Side chain preferences of a minibinder for an Actinomycetota anti-sigma factor

The surface that this 87-residue helical minibinder covered on its target, an anti-sigma factor from Actinomycetota, had two parts: a helix lined with acidic side chains and, beside it, a largely hydrophobic helix with its flanking loops. All structures and binding outcomes described here were computed rather than measured.

Target sequence: MSEPVTLRFPAHASNVALARTTAATLAARLDFTIDQVEDARLAIDEAVSHLITGGDELITCSFTLSDTELRMVVTSTAEHAALPDPEGFGWIVMRALVDDVRAEDIDGLVTLTLLMRGLEPAGA

Starting binder sequence: SKELREKQRILRGKVREYVKKIKKVFGSDDDESAEKLRELYLKNIPEAMEYGNEFLDLVKEYGKADDEKEEIEIIEKILIALEKLLS

The predicted pose of the binder on its target:
């Protein structure tokens, strides 16, 4: 199991691009298609943006590469962040663009987990 | 289920296109989420308002779907709405 690539930055909108670029780079290392690289970019963008506060909170993005899977875990030190609205467009973007998405509230801290699978044999 | 996965694959492509279209109109994808940009998009393109509201309502139904048949039916309606939004 490979060690995660981890980013930690203030919860400011100007830092979303760092997560986006990292996700794209790592997806490309897994031989994701151009479309899948774009999907990873757009999905992490929504996940990180959900946790933006503009304050002193820190966002942590952990990226784990496993065979042909990219696992992106996004969390924040903010104690009052809401879970994504399951009826909101941001949630549907994440659900549509990745293979699995999970949002959890653990002790008042929100964690978003996104899983993308590369080009395994899609079917015979 | 293979039919559901195929519909979800098509949905993924159309959602990607819609998000990219919205971000291109506003020229910035670094500082705003697709959710917020969609709201601004609809306010600035009135002819998209009807299909944009329909799309959001279908997204709500999709989140409530409990079985595969219902998911497929709602995805098909979402795809129709997205085609109109992308046209």

The target's acidic helix presented D35, E38, D39, D45 and E46, with L42 among them, while its hydrophobic helix presented F89, I92, V93, A96 and L97. The binder's first helix spanned both, and its second and third helices gathered around target F89. Each mutant was made from, and compared with, the current lead, meaning the best design up to that point.

1. The first mutant combined R12Y and E35K. In helix 1, binder R12 had formed a salt bridge with target D99 and hydrogen bonds to the target backbone at A96 and V98. In helix 2, binder E35 had rested on target F89 and hydrogen-bonded to the backbone of G90. With both mutations made, predicted binding went down sharply. The binder could no longer be placed reliably, plausibly for want of those polar links, though the two effects were not separated here.

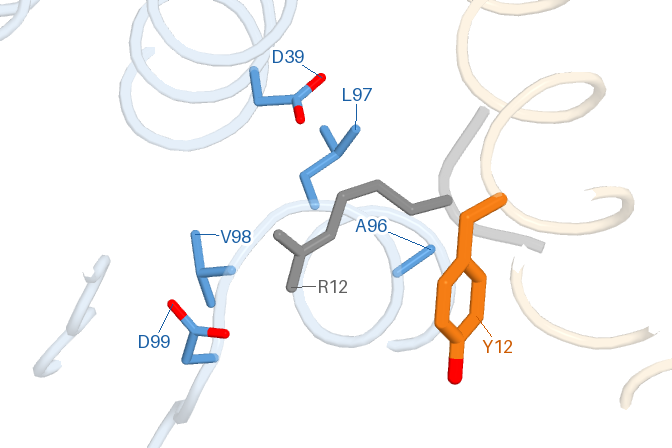
R12Y, with the old side chain in gray, the new one in orange and target D39, A96, L97, V98 and D99 in blue. In every panel, a dashed line is a polar contact in that particular model; the text follows the consensus of the predictions, so the two can differ.

2. R16K changed a helix 1 arginine that had lain against target E38 and formed salt bridges with D35 and D39. In terms of predicted binding, the mutant was severely impaired, and no convincing complex emerged. Since lysine kept the charge, the site probably depended on arginine's reach and its broad, hydrogen-bonding guanidinium group.

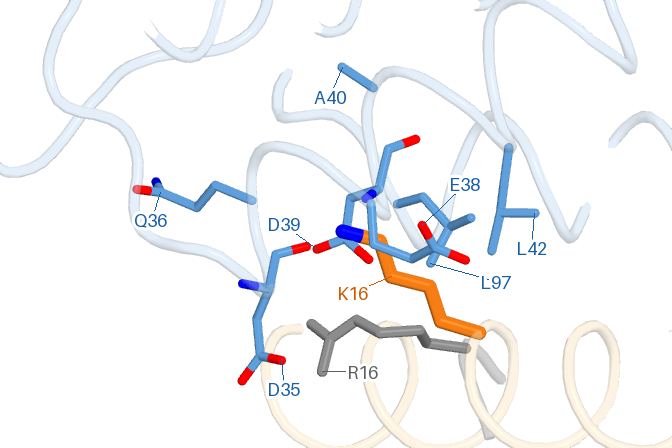
R16K, superimposed on the earlier complex, near target D35, E38 and D39.

3. K23I was paired with F55H. Binder K23, in helix 1, had touched target L42 and made a salt bridge with D45, while binder F55, in helix 3, had leaned on target F89. Compared with the current lead, the pair was predicted to reduce affinity greatly. The binding geometry became uncertain; either the missing charge or the more polar ring could have been responsible.

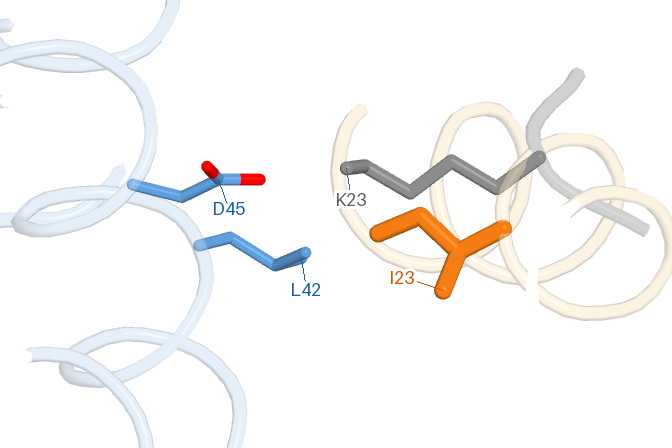
K23I, overlaid on the earlier complex, beside target L42 and D45.

4. A34Y enlarged a helix 2 alanine that had sat against target F89, its backbone hydrogen-bonded to target E46. In the model, binding moved downward from the current lead. No dependable contacts could be read, but a tyrosine ring was probably too bulky for so close an approach.

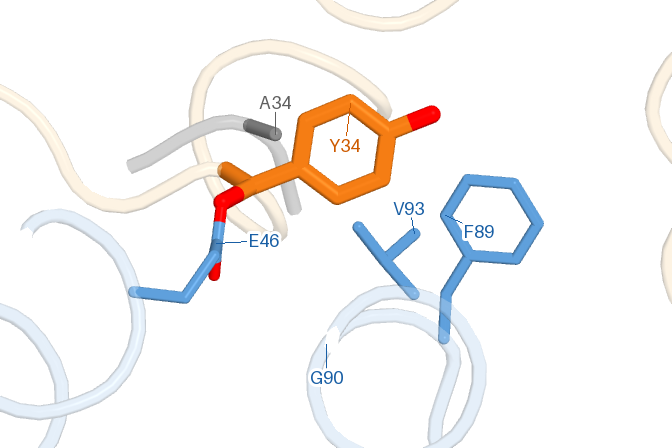
A34Y with target E46, F89, G90 and V93.

5. E35R reversed the charge of the binder glutamate that had met target F89 and the backbone of G90. Carrying it, the binder was expected to attach less firmly, and its placement was unclear. A carboxylate can accept a hydrogen bond from a backbone amide, whereas an arginine side chain cannot, which may have accounted for the loss.

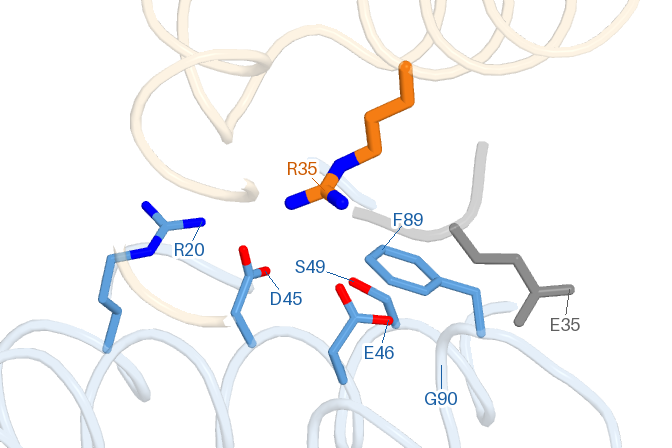
E35R, superimposed on the earlier complex, among target D45, E46, F89 and G90.

6. R38F replaced a helix 2 arginine that had lain against target F89. Relative to the current lead, it made the design a far better predicted binder. The new ring also contacted target F89, and binder R5 picked up a contact with target A124. An uncharged aromatic partner likely suited the target's phenylalanine better than arginine had. This mutant became the current lead.

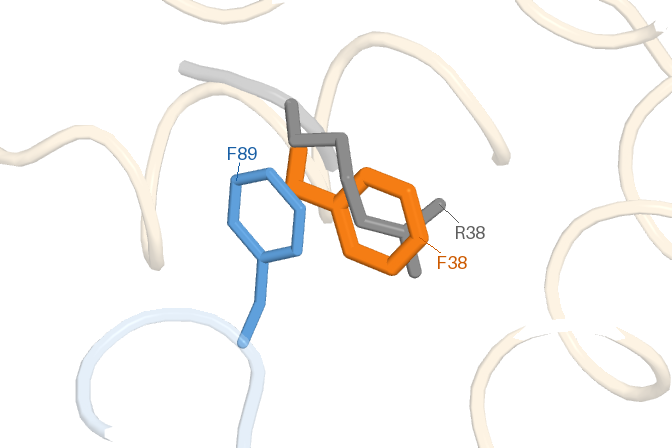
R38F next to target F89.

7. V19L and K20R came together in helix 1, where V19 had nestled among target L42, F89 and V93, and K20 had touched target E38. With these mutations, computed binding fell steeply. The leucine kept the same partners and the arginine formed salt bridges with target D35 and E38, but among other shifts, binder R16 lost its packing against target D39, as did binder K23 against target L42. The larger leucine may have displaced the helix, although neither mutation was tested alone.

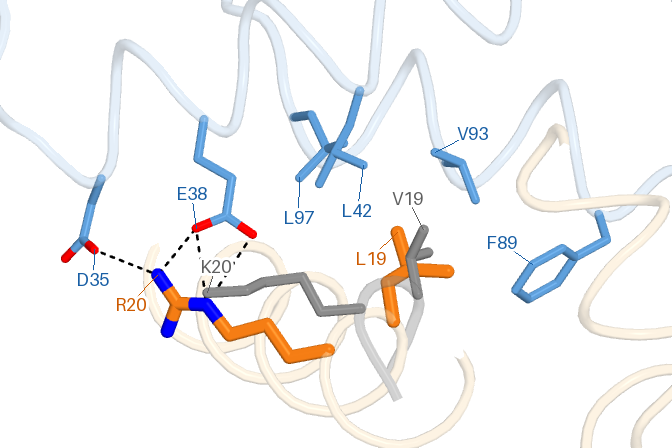
V19L and K20R with target D35, E38, L42, F89 and V93.

8. I10E, in helix 1, and D66E, in a loop, altered binder residues that had made no lasting contact with the target. Predicted binding was improved, and both mutations joined R38F in the current lead. Neither new side chain engaged the target, and binder R5 lost its contact with target A124, so the contacts did not explain the gain.

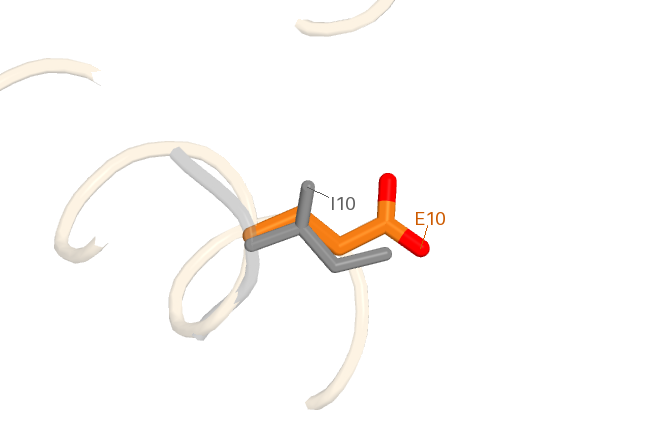
I10E, with no target residue near enough to be drawn.

9. F38R put arginine back in place of the binder phenylalanine resting on target F89. Against the current lead, it was predicted to reduce affinity substantially, and the complex was no longer well defined. This mirrored the earlier exchange and supported the idea that ring against ring was the better match.

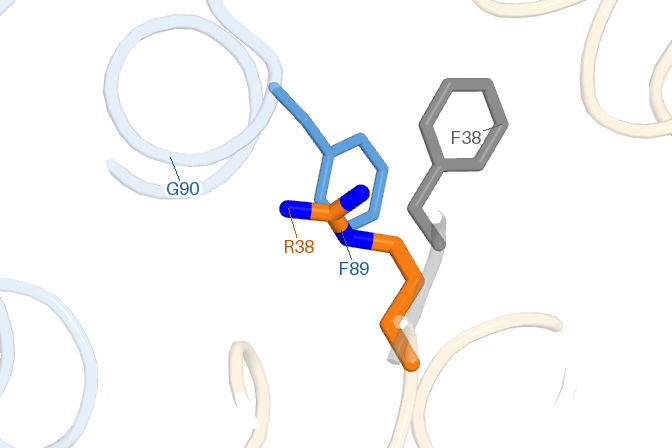
F38R beside target F89 and G90.

10. E71K reversed a charge in binder helix 4, at a position without any persistent target contact. According to the model, binding moved upward, and the mutation was carried into the current lead. The lysine also stayed clear of the target, while binder L11 and R12 lost packing against target A96, and binder V15 against target V93. The contacts offered no explanation, though a less negative binder might have suited the acidic surface at long range.

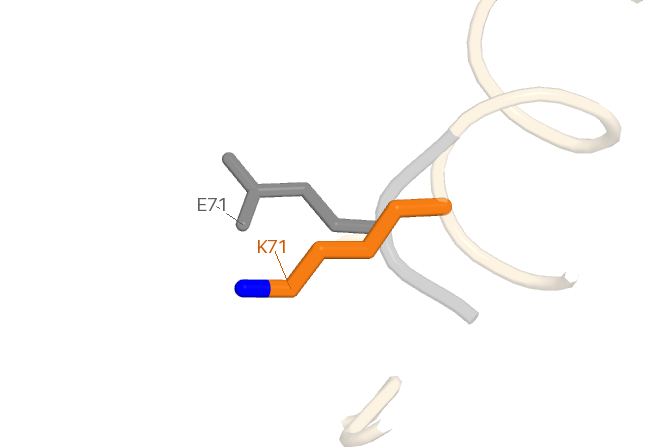
E71K, with no target residue within drawing distance.

11. I22T put a smaller, polar side chain at a helix 1 position that had only grazed target F89. With it, the binder was expected to hold less firmly than the current lead. The threonine made no stable target contact, although binder V15 regained target V93. Isoleucine had perhaps helped complete the hydrophobic surroundings of target F89.

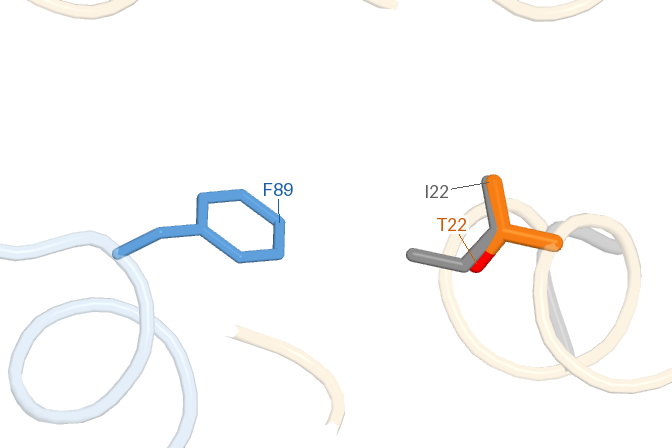
I22T near target F89.

12. R12E replaced the binder arginine that had lain along target D39 and L97, bonded to the backbone of A96 and V98, and paired with D99. Relative to the current lead, it gave a much poorer predicted binder, with no trustworthy docking arrangement. Glutamate could not donate those hydrogen bonds and was presumably repelled by the target's aspartates.

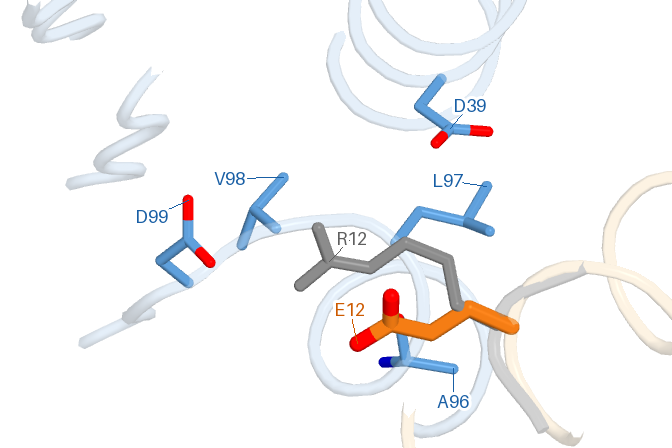
R12E, overlaid on the earlier complex, with target D39, A96, L97, V98 and D99.

13. R16N was combined with S33Y. Binder R16 had bridged target D35 and D39, while S33, in a binder loop, had only brushed target E46 and S49. Once both were mutated, modelled binding dropped heavily, and the binder's position was unresolved. Asparagine lacked the length and charge for those salt bridges, and tyrosine may have crowded the loop, but their shares of the loss were unknown.

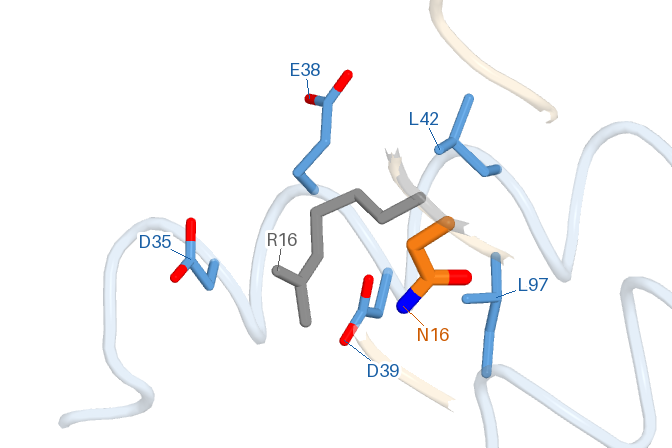
R16N, superimposed on the earlier complex, facing target D35, E38 and D39.

14. R16K was tried again, now in the current lead, where the arginine still engaged target D35, E38 and D39. As to predicted binding, this mutant was badly impaired. The lysine kept a salt bridge to target D39 but gave up D35 and E38, settling against A96 and L97 instead, while binder R12 and V15 lost contact with target L97. Lysine apparently could not span the acidic cluster as arginine had.

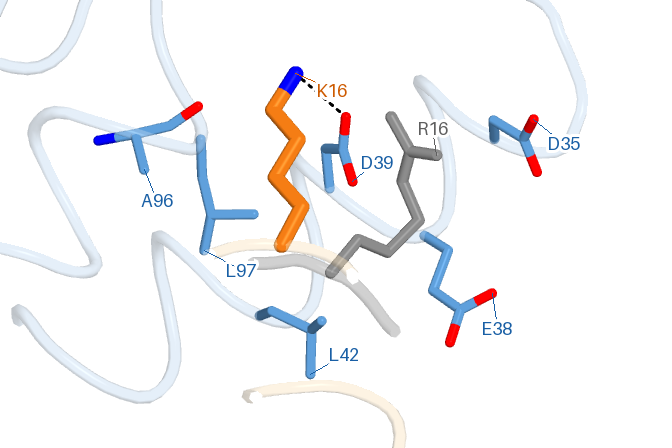
R16K with target D35, E38, D39, A96 and L97.

15. R16Y put an aromatic ring at the same binder position, opposite target D35, E38 and D39. Compared with the current lead, it was predicted to cut affinity sharply. No credible bound structure resulted, which suggested that bulk and a hydroxyl were no substitute for arginine's salt bridges.

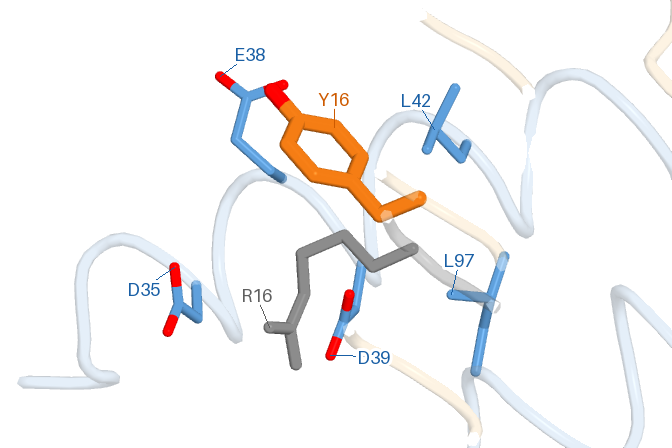
R16Y opposite target D35, E38 and D39.

16. S33T added a methyl group to the binder loop serine that had lightly touched target E46 and S49. By the model's estimate, binding moved far downward, and the binder could not be located with confidence. Such faint contacts did not explain so large a loss; possibly the loop had no room for anything bigger than serine.

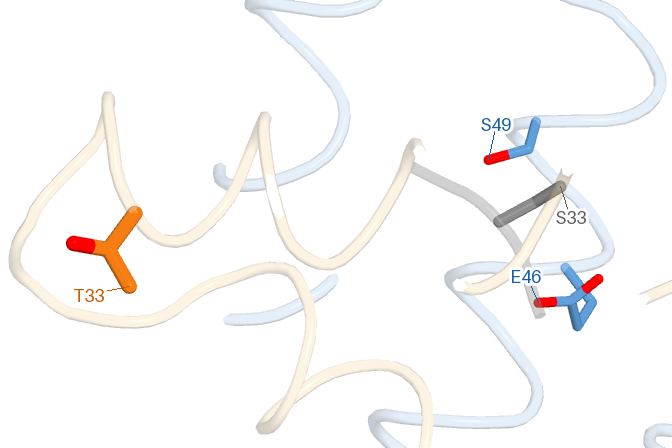
S33T, overlaid on the earlier complex, near target E46 and S49.

17. E35W replaced the binder glutamate that, in the current lead, hydrogen-bonded to the backbone of target G90 and, through its own backbone, to the like-charged target E46. Carrying tryptophan, the binder was expected to attach much less firmly. The new side chain hydrogen-bonded to target E46 and lay against F89 and V93, but the whole binder shifted. Despite new contacts elsewhere, binder Y18 and V19 left target F89, and binder K20 left target E38. The added packing probably could not repay that displacement and the lost bond to target G90.

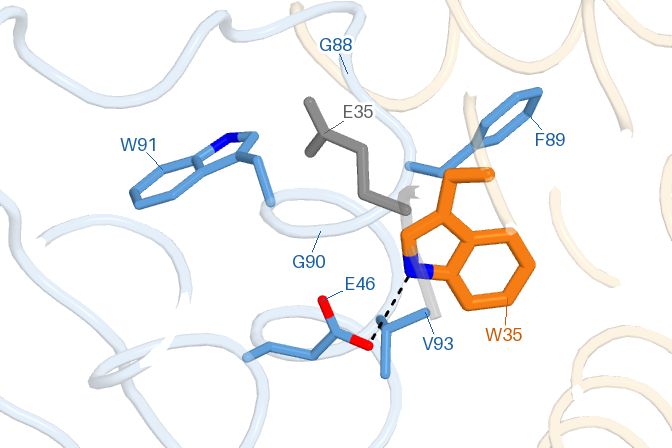
E35W among target E46, F89, G90 and V93.

18. E35K, this time alone, put a positive charge in place of that same glutamate beside target E46 and G90. Relative to the current lead, it made the design a far poorer predicted binder, with no settled position on the target. As with arginine and tryptophan, losing the hydrogen bond acceptor for target G90 seemed to outweigh any relief of charge repulsion.

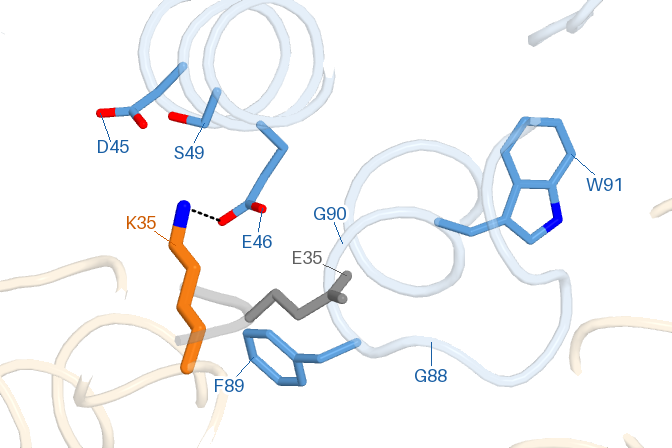
E35K with target D45, E46, S49, F89 and G90.

The best design overall came from mutant 10 and carried I10E, R38F, D66E and E71K. It was predicted to bind far better than the starting design, and its interface was modelled with confidence.

Final binder sequence: SKELREKQRELRGKVREYVKKIKKVFGSDDDESAEKLFELYLKNIPEAMEYGNEFLDLVKEYGKAEDEKEKIEIIEKILIALEKLLS

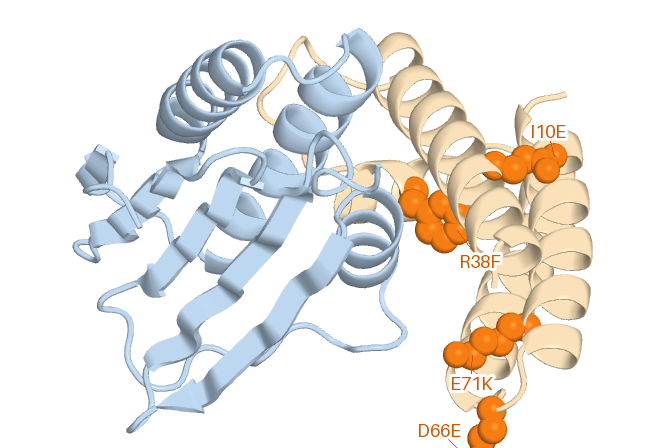
The whole final complex, with the target in pale blue, the binder in pale orange and the side chains that differ from the start as orange spheres.

On the target's acidic side, the predictions favored arginine at binder positions 12 and 16, the former reaching target D99 and the nearby backbone, the latter spanning target D35 and D39. Even lysine fell well short at position 16. Binder K23 and K60 added salt bridges to target D45 and E87, respectively, although neither was tested alone.

On the hydrophobic side, they favored surrounding target F89 with nonpolar side chains, most clearly phenylalanine at binder position 38, with isoleucine preferred to threonine at 22. Binder Y18, V19 and F55 completed that enclosure, while binder V15 covered target A96 and L97 and binder V59 covered target I92, though their separate contributions were not established. Near target E46 and G90, the preference was for small residues at binder positions 33 and 34 and glutamate at 35. Away from the interface, E71K and the I10E and D66E pair helped for reasons the contacts did not reveal.

The predictions argued against replacing either key arginine, adding bulk at binder positions 33 to 35, or making position 35 positive merely because the target was acidic. New contacts were also a poor guide on their own, since mutants that gained salt bridges while disturbing the packing of helix 1 were predicted to bind much more weakly.